The starting design is a 77-residue helical minibinder, set against a winged helix-turn-helix transcriptional regulator from Heimdallarchaeum.

Starting design: DEEVMDELDKIFDEVENFDELKAAISSLRNSSDPKFRIAGNFIYDNAVKRAGGKEPGMEDIMYTFYRNEDELEEALQ

Target: MGYRRMREREGSLSLLEQKGALRILLYLLSEKKAMITQLIDNIPGIAQTSVYTSLNKLLVLELIEEEYLPPYNKRVFSLTEKGTKVAEFIQEIQKIIDE

All structures and effects described here come from computer prediction, and none has been confirmed by experiment.

The binder's fourth helix makes most of the contacts. Its Met58, Glu59 and Met62 pack against target Tyr52, while its Tyr66 lies against target Met1, Met6 and Asn56. Acidic residues on the first and fourth helices pair with target Arg4, Arg5, Arg9 and Arg75, and a binder loop makes backbone hydrogen bonds to target Gln48 and Thr49. Each round mutates the parent sequence, meaning the best design so far, which stays in place unless a variant beats it.

What does Asp6Glu + Asp9Glu + Glu69Met do?

Result: Predicted affinity is about the same. In the first helix, Glu6 loses the salt bridges to target Arg5 and Arg9, while Glu9 keeps its bridge to Arg5 but leaves target Met1. Met69 trades a salt bridge for packing on target Arg5 and Met6. New contacts from binder Met5 and Asp70 may help offset the losses.

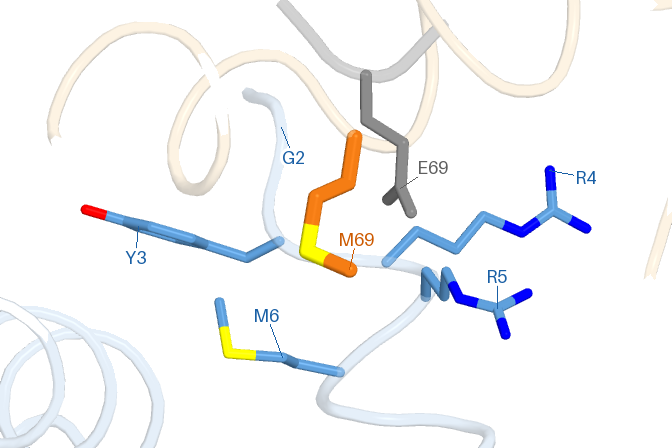
Glu69Met beside target Gly2 to Met6, with the old side chain gray, the new one orange and target residues blue. Only one of the repeated predictions is pictured each time, with dashes for its possible hydrogen bonds; a bond that most other predictions lack is treated as absent in the text.

How does Asp9Ser + Arg50Ser + Tyr66Arg fare?

Result: Predicted binding is much weaker. The variant has no reliable placement, so any explanation rests on the parent's contacts. Ser9 cannot form a salt bridge with target Arg5, and Arg66 replaces a well-packed ring with positive charge near the target's arginines. These changes probably outweigh any relief from removing binder Arg50 from beside target Arg75.

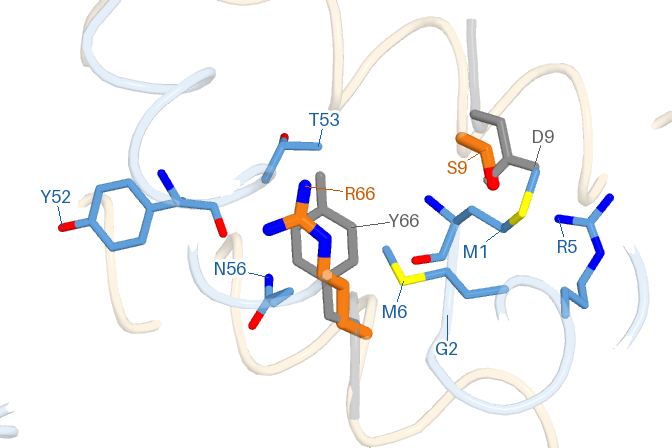
Tyr66Arg and Asp9Ser overlaid on the parent's pose, near target Met1, Arg5, Met6 and Asn56.

What follows from Glu16Gln + Arg67Leu + Glu69Arg?

Result: Predicted affinity falls, and the binding geometry is uncertain. Leu67 cannot reproduce the arginine's salt bridge to target Glu66, and Arg69 may repel target Arg5, which the glutamate attracts.

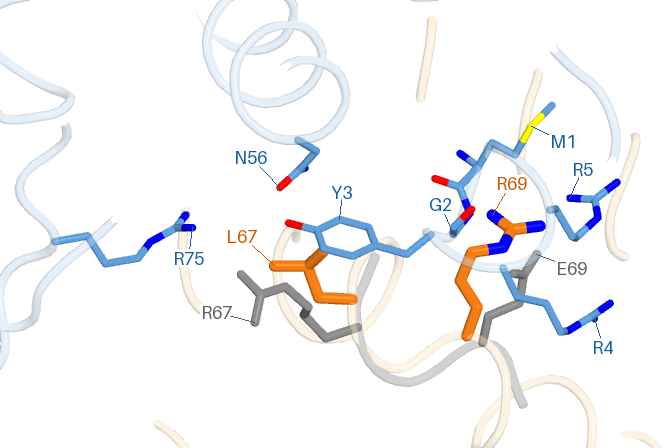
Arg67Leu and Glu69Arg overlaid on the parent's pose, near target Tyr3, Arg5 and Arg75.

What happens with Glu2Pro + Asp9Asn + Tyr66Gln?

Result: The modelled interface deteriorates, with no dependable pose. Two acids that pair with target Arg5 are gone, and glutamine offers target Met1 and Met6 less nonpolar surface than a ring does. Either loss could contribute.

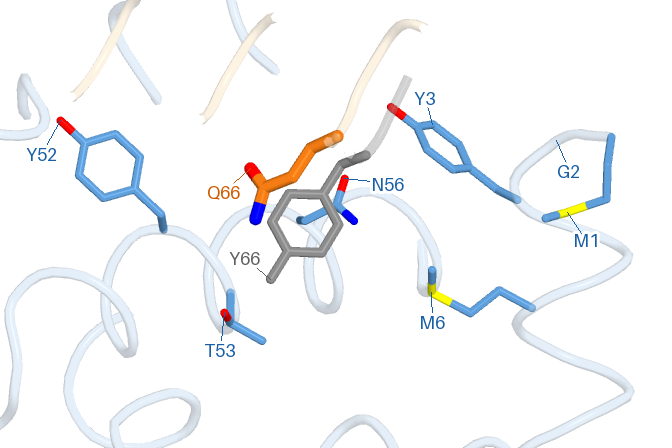
Tyr66Gln with target Met1, Tyr3, Met6, Thr53 and Asn56.

How does Glu16Asp + Asp70Glu + Glu73Val compare with the parent?

Result: It is expected to be a weaker binder, and its placement is unresolved. Val73 gives up a salt bridge to target Arg4. The other mutations keep their charge but alter their reach, which might disturb the loop near target Ala47 or the remaining bridge to Arg4.

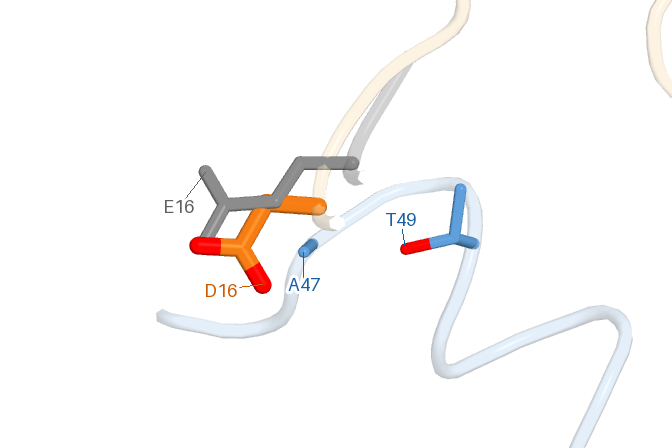
Glu16Asp beside target Ala47 and Thr49.

What is the effect of Glu16Asp + Asn17Glu + Glu69Val?

Result: Predicted affinity is lower, and no clear pose emerges. Valine cannot pair with target Arg5, and its branched shape suits a helix poorly. Since round 1 tolerates an uncharged residue at 69, shape or the two loop mutations may matter more than the lost charge.

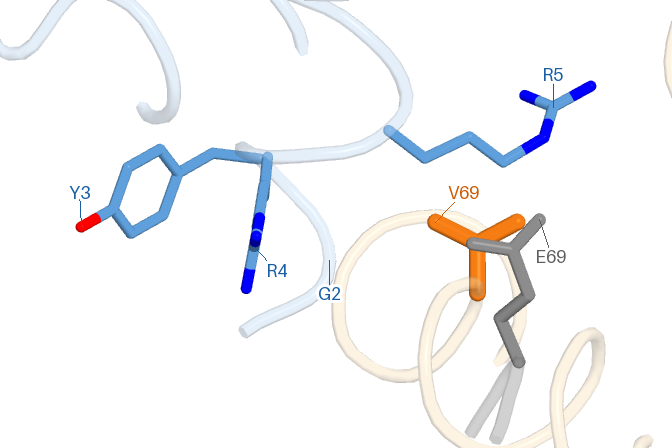
Glu69Val beside target Gly2, Tyr3, Arg4 and Arg5.

What comes of Asn17Glu + Glu59Val + Glu73Asp?

Result: Predicted binding is weaker, with the docking left in doubt. In the parent, Glu59 packs on target Ile36 and Tyr52 and forms a salt bridge with target Arg75. Short, uncharged valine is unlikely to do both jobs, and Asp73 may fall short of target Arg4.

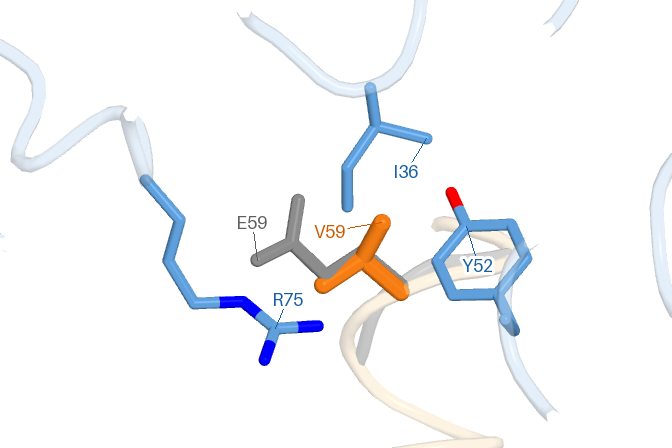
Glu59Val overlaid on the parent's pose, with target Ile36, Tyr52 and Arg75.

What does Glu16Gln + Asn17Gln + Phe18Met do?

Result: Predicted affinity falls, and the pose is unreliable. The parent's contacts do little to explain this: Glu16 hydrogen-bonds through its backbone, and Asn17 and Phe18 only brush the target near Gln48. A change in the loop's shape is possible.

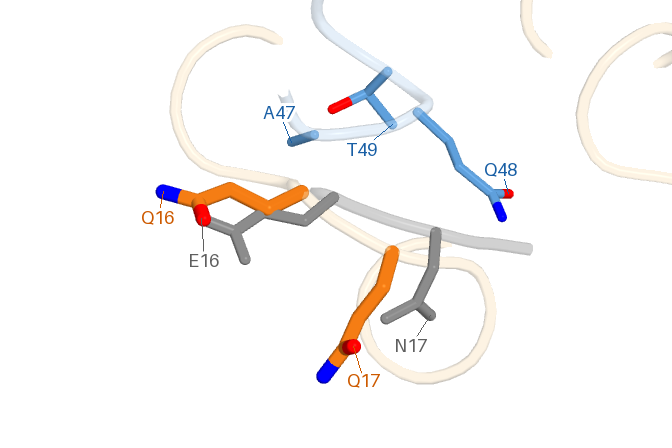
Glu16Gln and Asn17Gln beside target Ala47, Gln48 and Thr49.

How does the binder respond to Asp6Trp + Asp9Ile + Met58Val?

Result: The modelled interface deteriorates, leaving no trustworthy arrangement. Nonpolar side chains replace two acids facing the target's Arg5 and Arg9 patch. Val58 may also be too short to preserve methionine's packing on target Gln48, Thr49 and Tyr52.

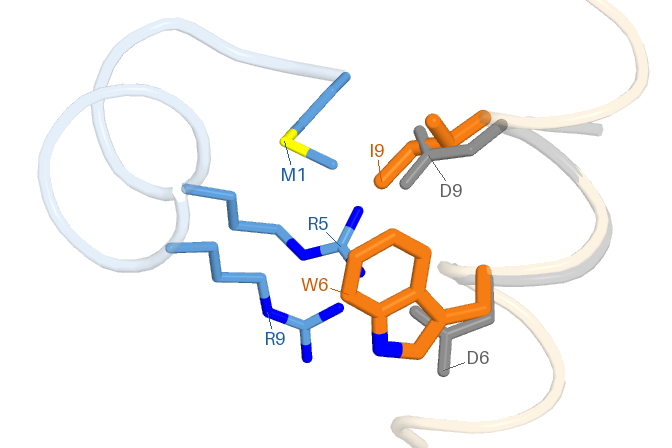
Asp6Trp and Asp9Ile overlaid on the parent's pose, near target Met1, Arg5 and Arg9.

What happens with Val15Ile + Glu16Phe + Glu69Lys?

Result: Predicted affinity is far lower, and the binder finds no definite position. Lys69, like the arginine in round 3, brings positive charge toward target Arg5. The bulkier loop residues could also upset the backbone hydrogen bonds to target Thr49.

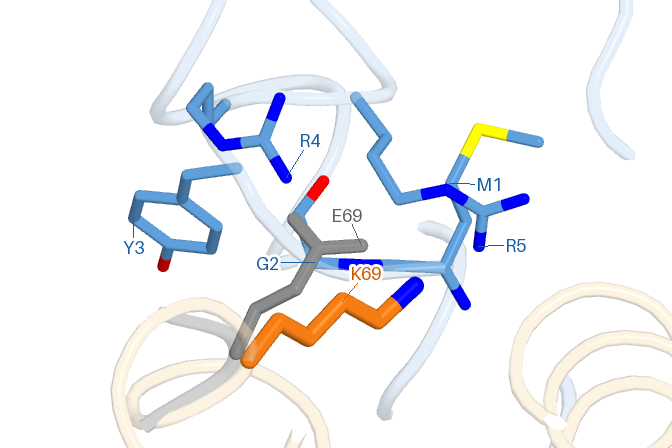
Glu69Lys overlaid on the parent's pose, beside target Met1 to Arg5.

How does Glu16Tyr + Glu69Gln + Glu73Leu fare?

Result: This variant is expected to be a weaker binder, with an uncertain pose. It loses salt bridges to both target Arg4 and Arg5 while putting a large ring in the loop, and these effects cannot be separated.

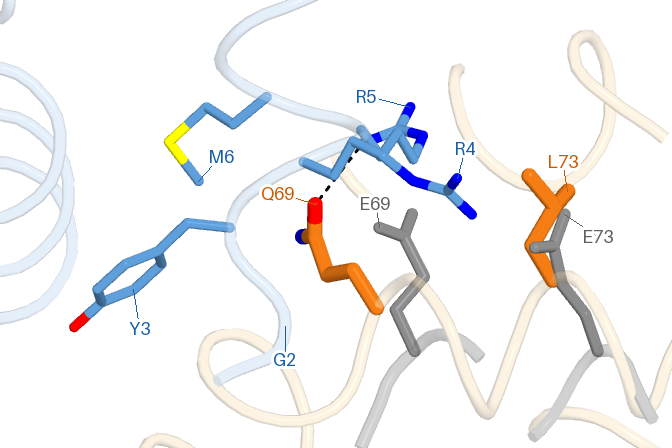
Glu69Gln and Glu73Leu with target Gly2 to Met6.

What follows from Tyr66Phe + Glu69Gln + Ala75Leu?

Result: Predicted binding is essentially unchanged. Phe66 loses the hydrogen bonds to target Thr53 and Tyr3 but packs on target Met6, Thr53 and Asn56. Gln69 hydrogen-bonds to target Arg5 in place of the salt bridge, and position 75 still makes no lasting contact. Binder Asp70 gains hydrogen bonds to the target backbone as Asp9 and Glu16 lose some. Neither the tyrosine hydroxyl nor the charge at 69 appears essential here.

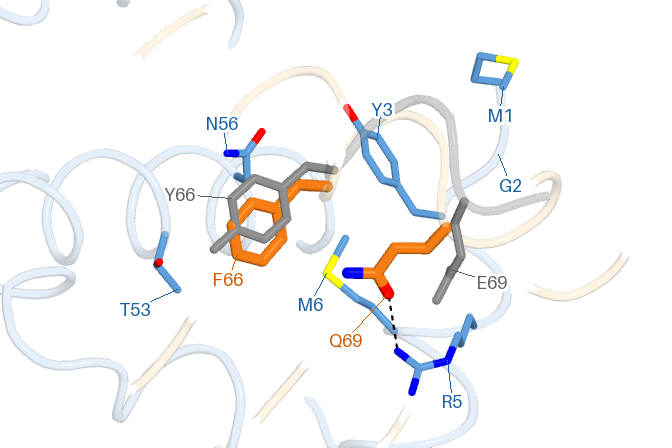
Tyr66Phe and Glu69Gln with target Arg5, Met6, Thr53 and Asn56.

What is the effect of Glu16Asp + Glu59Lys + Arg67Val?

Result: Predicted affinity falls sharply, and no credible pose remains. Lys59 turns attraction to target Arg75 into likely repulsion, while Val67 cannot supply the hydrogen bond to target Tyr3 or the salt bridge to target Glu66.

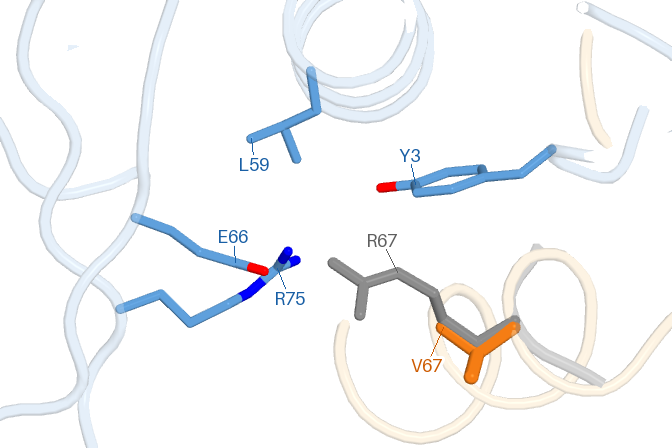
Arg67Val overlaid on the parent's pose, near target Tyr3, Leu59, Glu66 and Arg75.

What comes of Met58Leu + Met62Phe + Tyr66Phe?

Result: The modelled interface improves, and this variant becomes the parent sequence. Leu58 and Phe62 both pack on target Thr49 and Tyr52, as the methionines do. Phe66 keeps the backbone hydrogen bond to target Tyr3, stays on Met6 and Asn56, and adds packing on Gly2, Tyr3 and Val60. Less flexible nonpolar side chains may fit this surface better, even though binder Asp6 loses its salt bridges. Phe66 also appears in the level result of round 12, so the credit belongs to the combination.

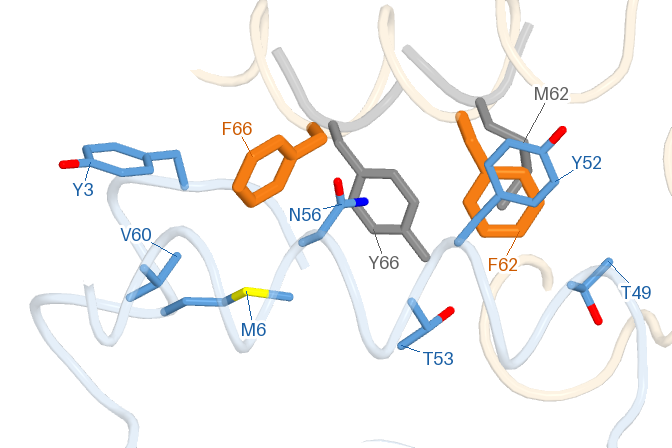
Tyr66Phe and Met62Phe with target Tyr3, Met6, Thr49, Tyr52, Asn56 and Val60.

What does Asn17Thr + Phe65Asp + Asn68Met do?

Result: Predicted affinity rises greatly, and all three mutations join the parent sequence. Asp65 replaces packing on target Met1 with a hydrogen bond to its backbone, and adds negative charge near a basic stretch. Binder Phe66 now reaches target Leu59, and binder Asp6 regains its bridge to target Arg5. Thr17 only grazes target Thr49, and Met68 makes no steady contact. Asp65 is the most visible candidate for the gain, but it is not tested alone.

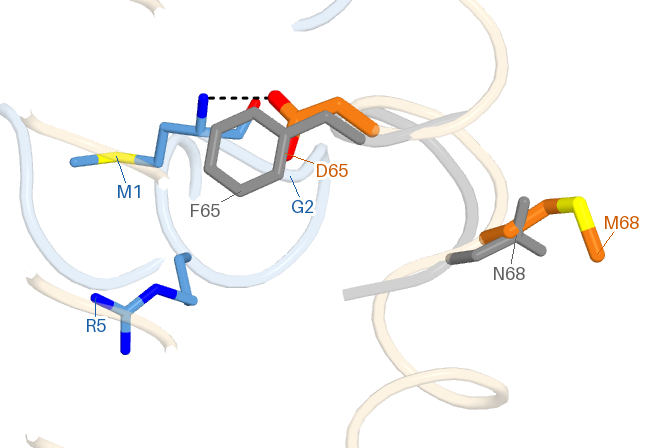
Phe65Asp and Asn68Met with target Met1, Gly2 and Arg5.

How does Phe66Tyr + Glu69Gln + Asp70Glu compare with the parent?

Result: Predicted binding is far weaker, with no settled pose. The restored hydroxyl may fit poorly where the ring now meets target Leu59 and Val60. Gln69 also removes a salt bridge to target Arg5, and Glu70 changes the reach toward target Arg4. Tyr66 and Gln69 are each tolerated earlier, so context probably matters.

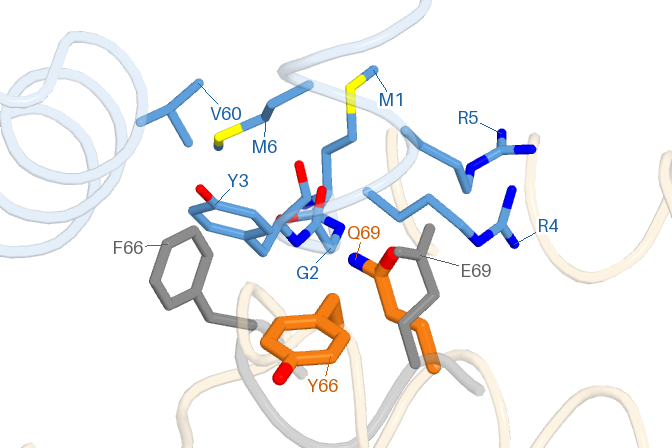
Phe66Tyr and Glu69Gln overlaid on the parent's pose, near target Tyr3, Arg5, Met6 and Val60.

What happens with Asp9Lys + Arg50Tyr + Glu69Thr?

Result: The modelled interface deteriorates badly, and the placement is doubtful. Target Arg5 loses two acidic partners and faces a lysine instead. That likely outweighs any benefit of removing binder Arg50 from beside target Arg75.

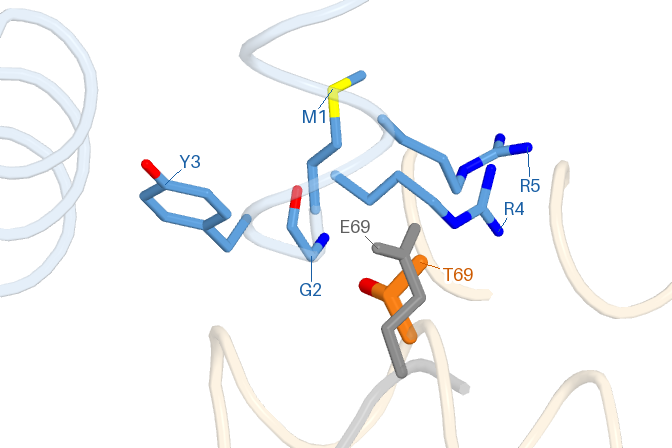
Glu69Thr overlaid on the parent's pose, beside target Met1 to Arg5.

The best design is that of round 15, carrying Asn17Thr + Met58Leu + Met62Phe + Phe65Asp + Tyr66Phe + Asn68Met. Its interface is confidently modelled, and its predicted affinity is far higher than the starting design's.

Final design: DEEVMDELDKIFDEVETFDELKAAISSLRNSSDPKFRIAGNFIYDNAVKRAGGKEPGLEDIFYTDFRMEDELEEALQ

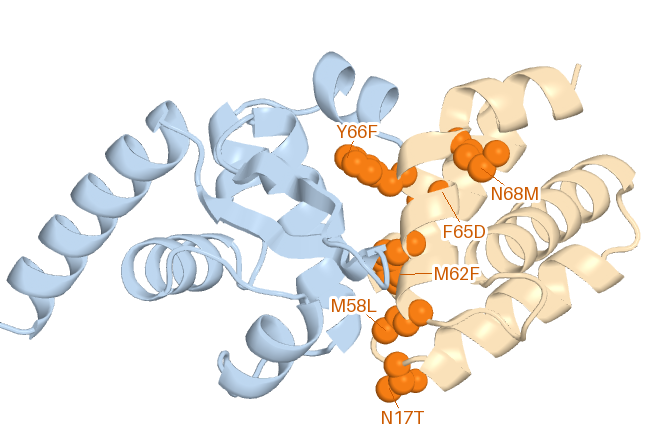
The final complex, with the target pale blue, the binder pale orange and side chains that differ from the start as orange spheres.

For this target, the predictions favor a nonpolar center on the binder's fourth helix: leucine at 58 and phenylalanine at 62 against target Thr49 and Tyr52, and phenylalanine at 66 among target Tyr3, Met6, Leu59 and Val60. Around it they favor acids, with binder positions 2, 6, 9 and 69 facing target Arg5 and Arg9, 70 and 73 facing Arg4, 59 facing Arg75, and 65 reaching the Met1 backbone. They also support keeping binder Arg67 beside target Glu66, and binder Val15 and Glu16 hydrogen-bonded to target Thr49. Because every round combines mutations, the warnings are inferences: avoid positive charge at binder positions 9, 59 and 69, loss of the ring at 66, replacement of Glu16, and removal of several acids at once.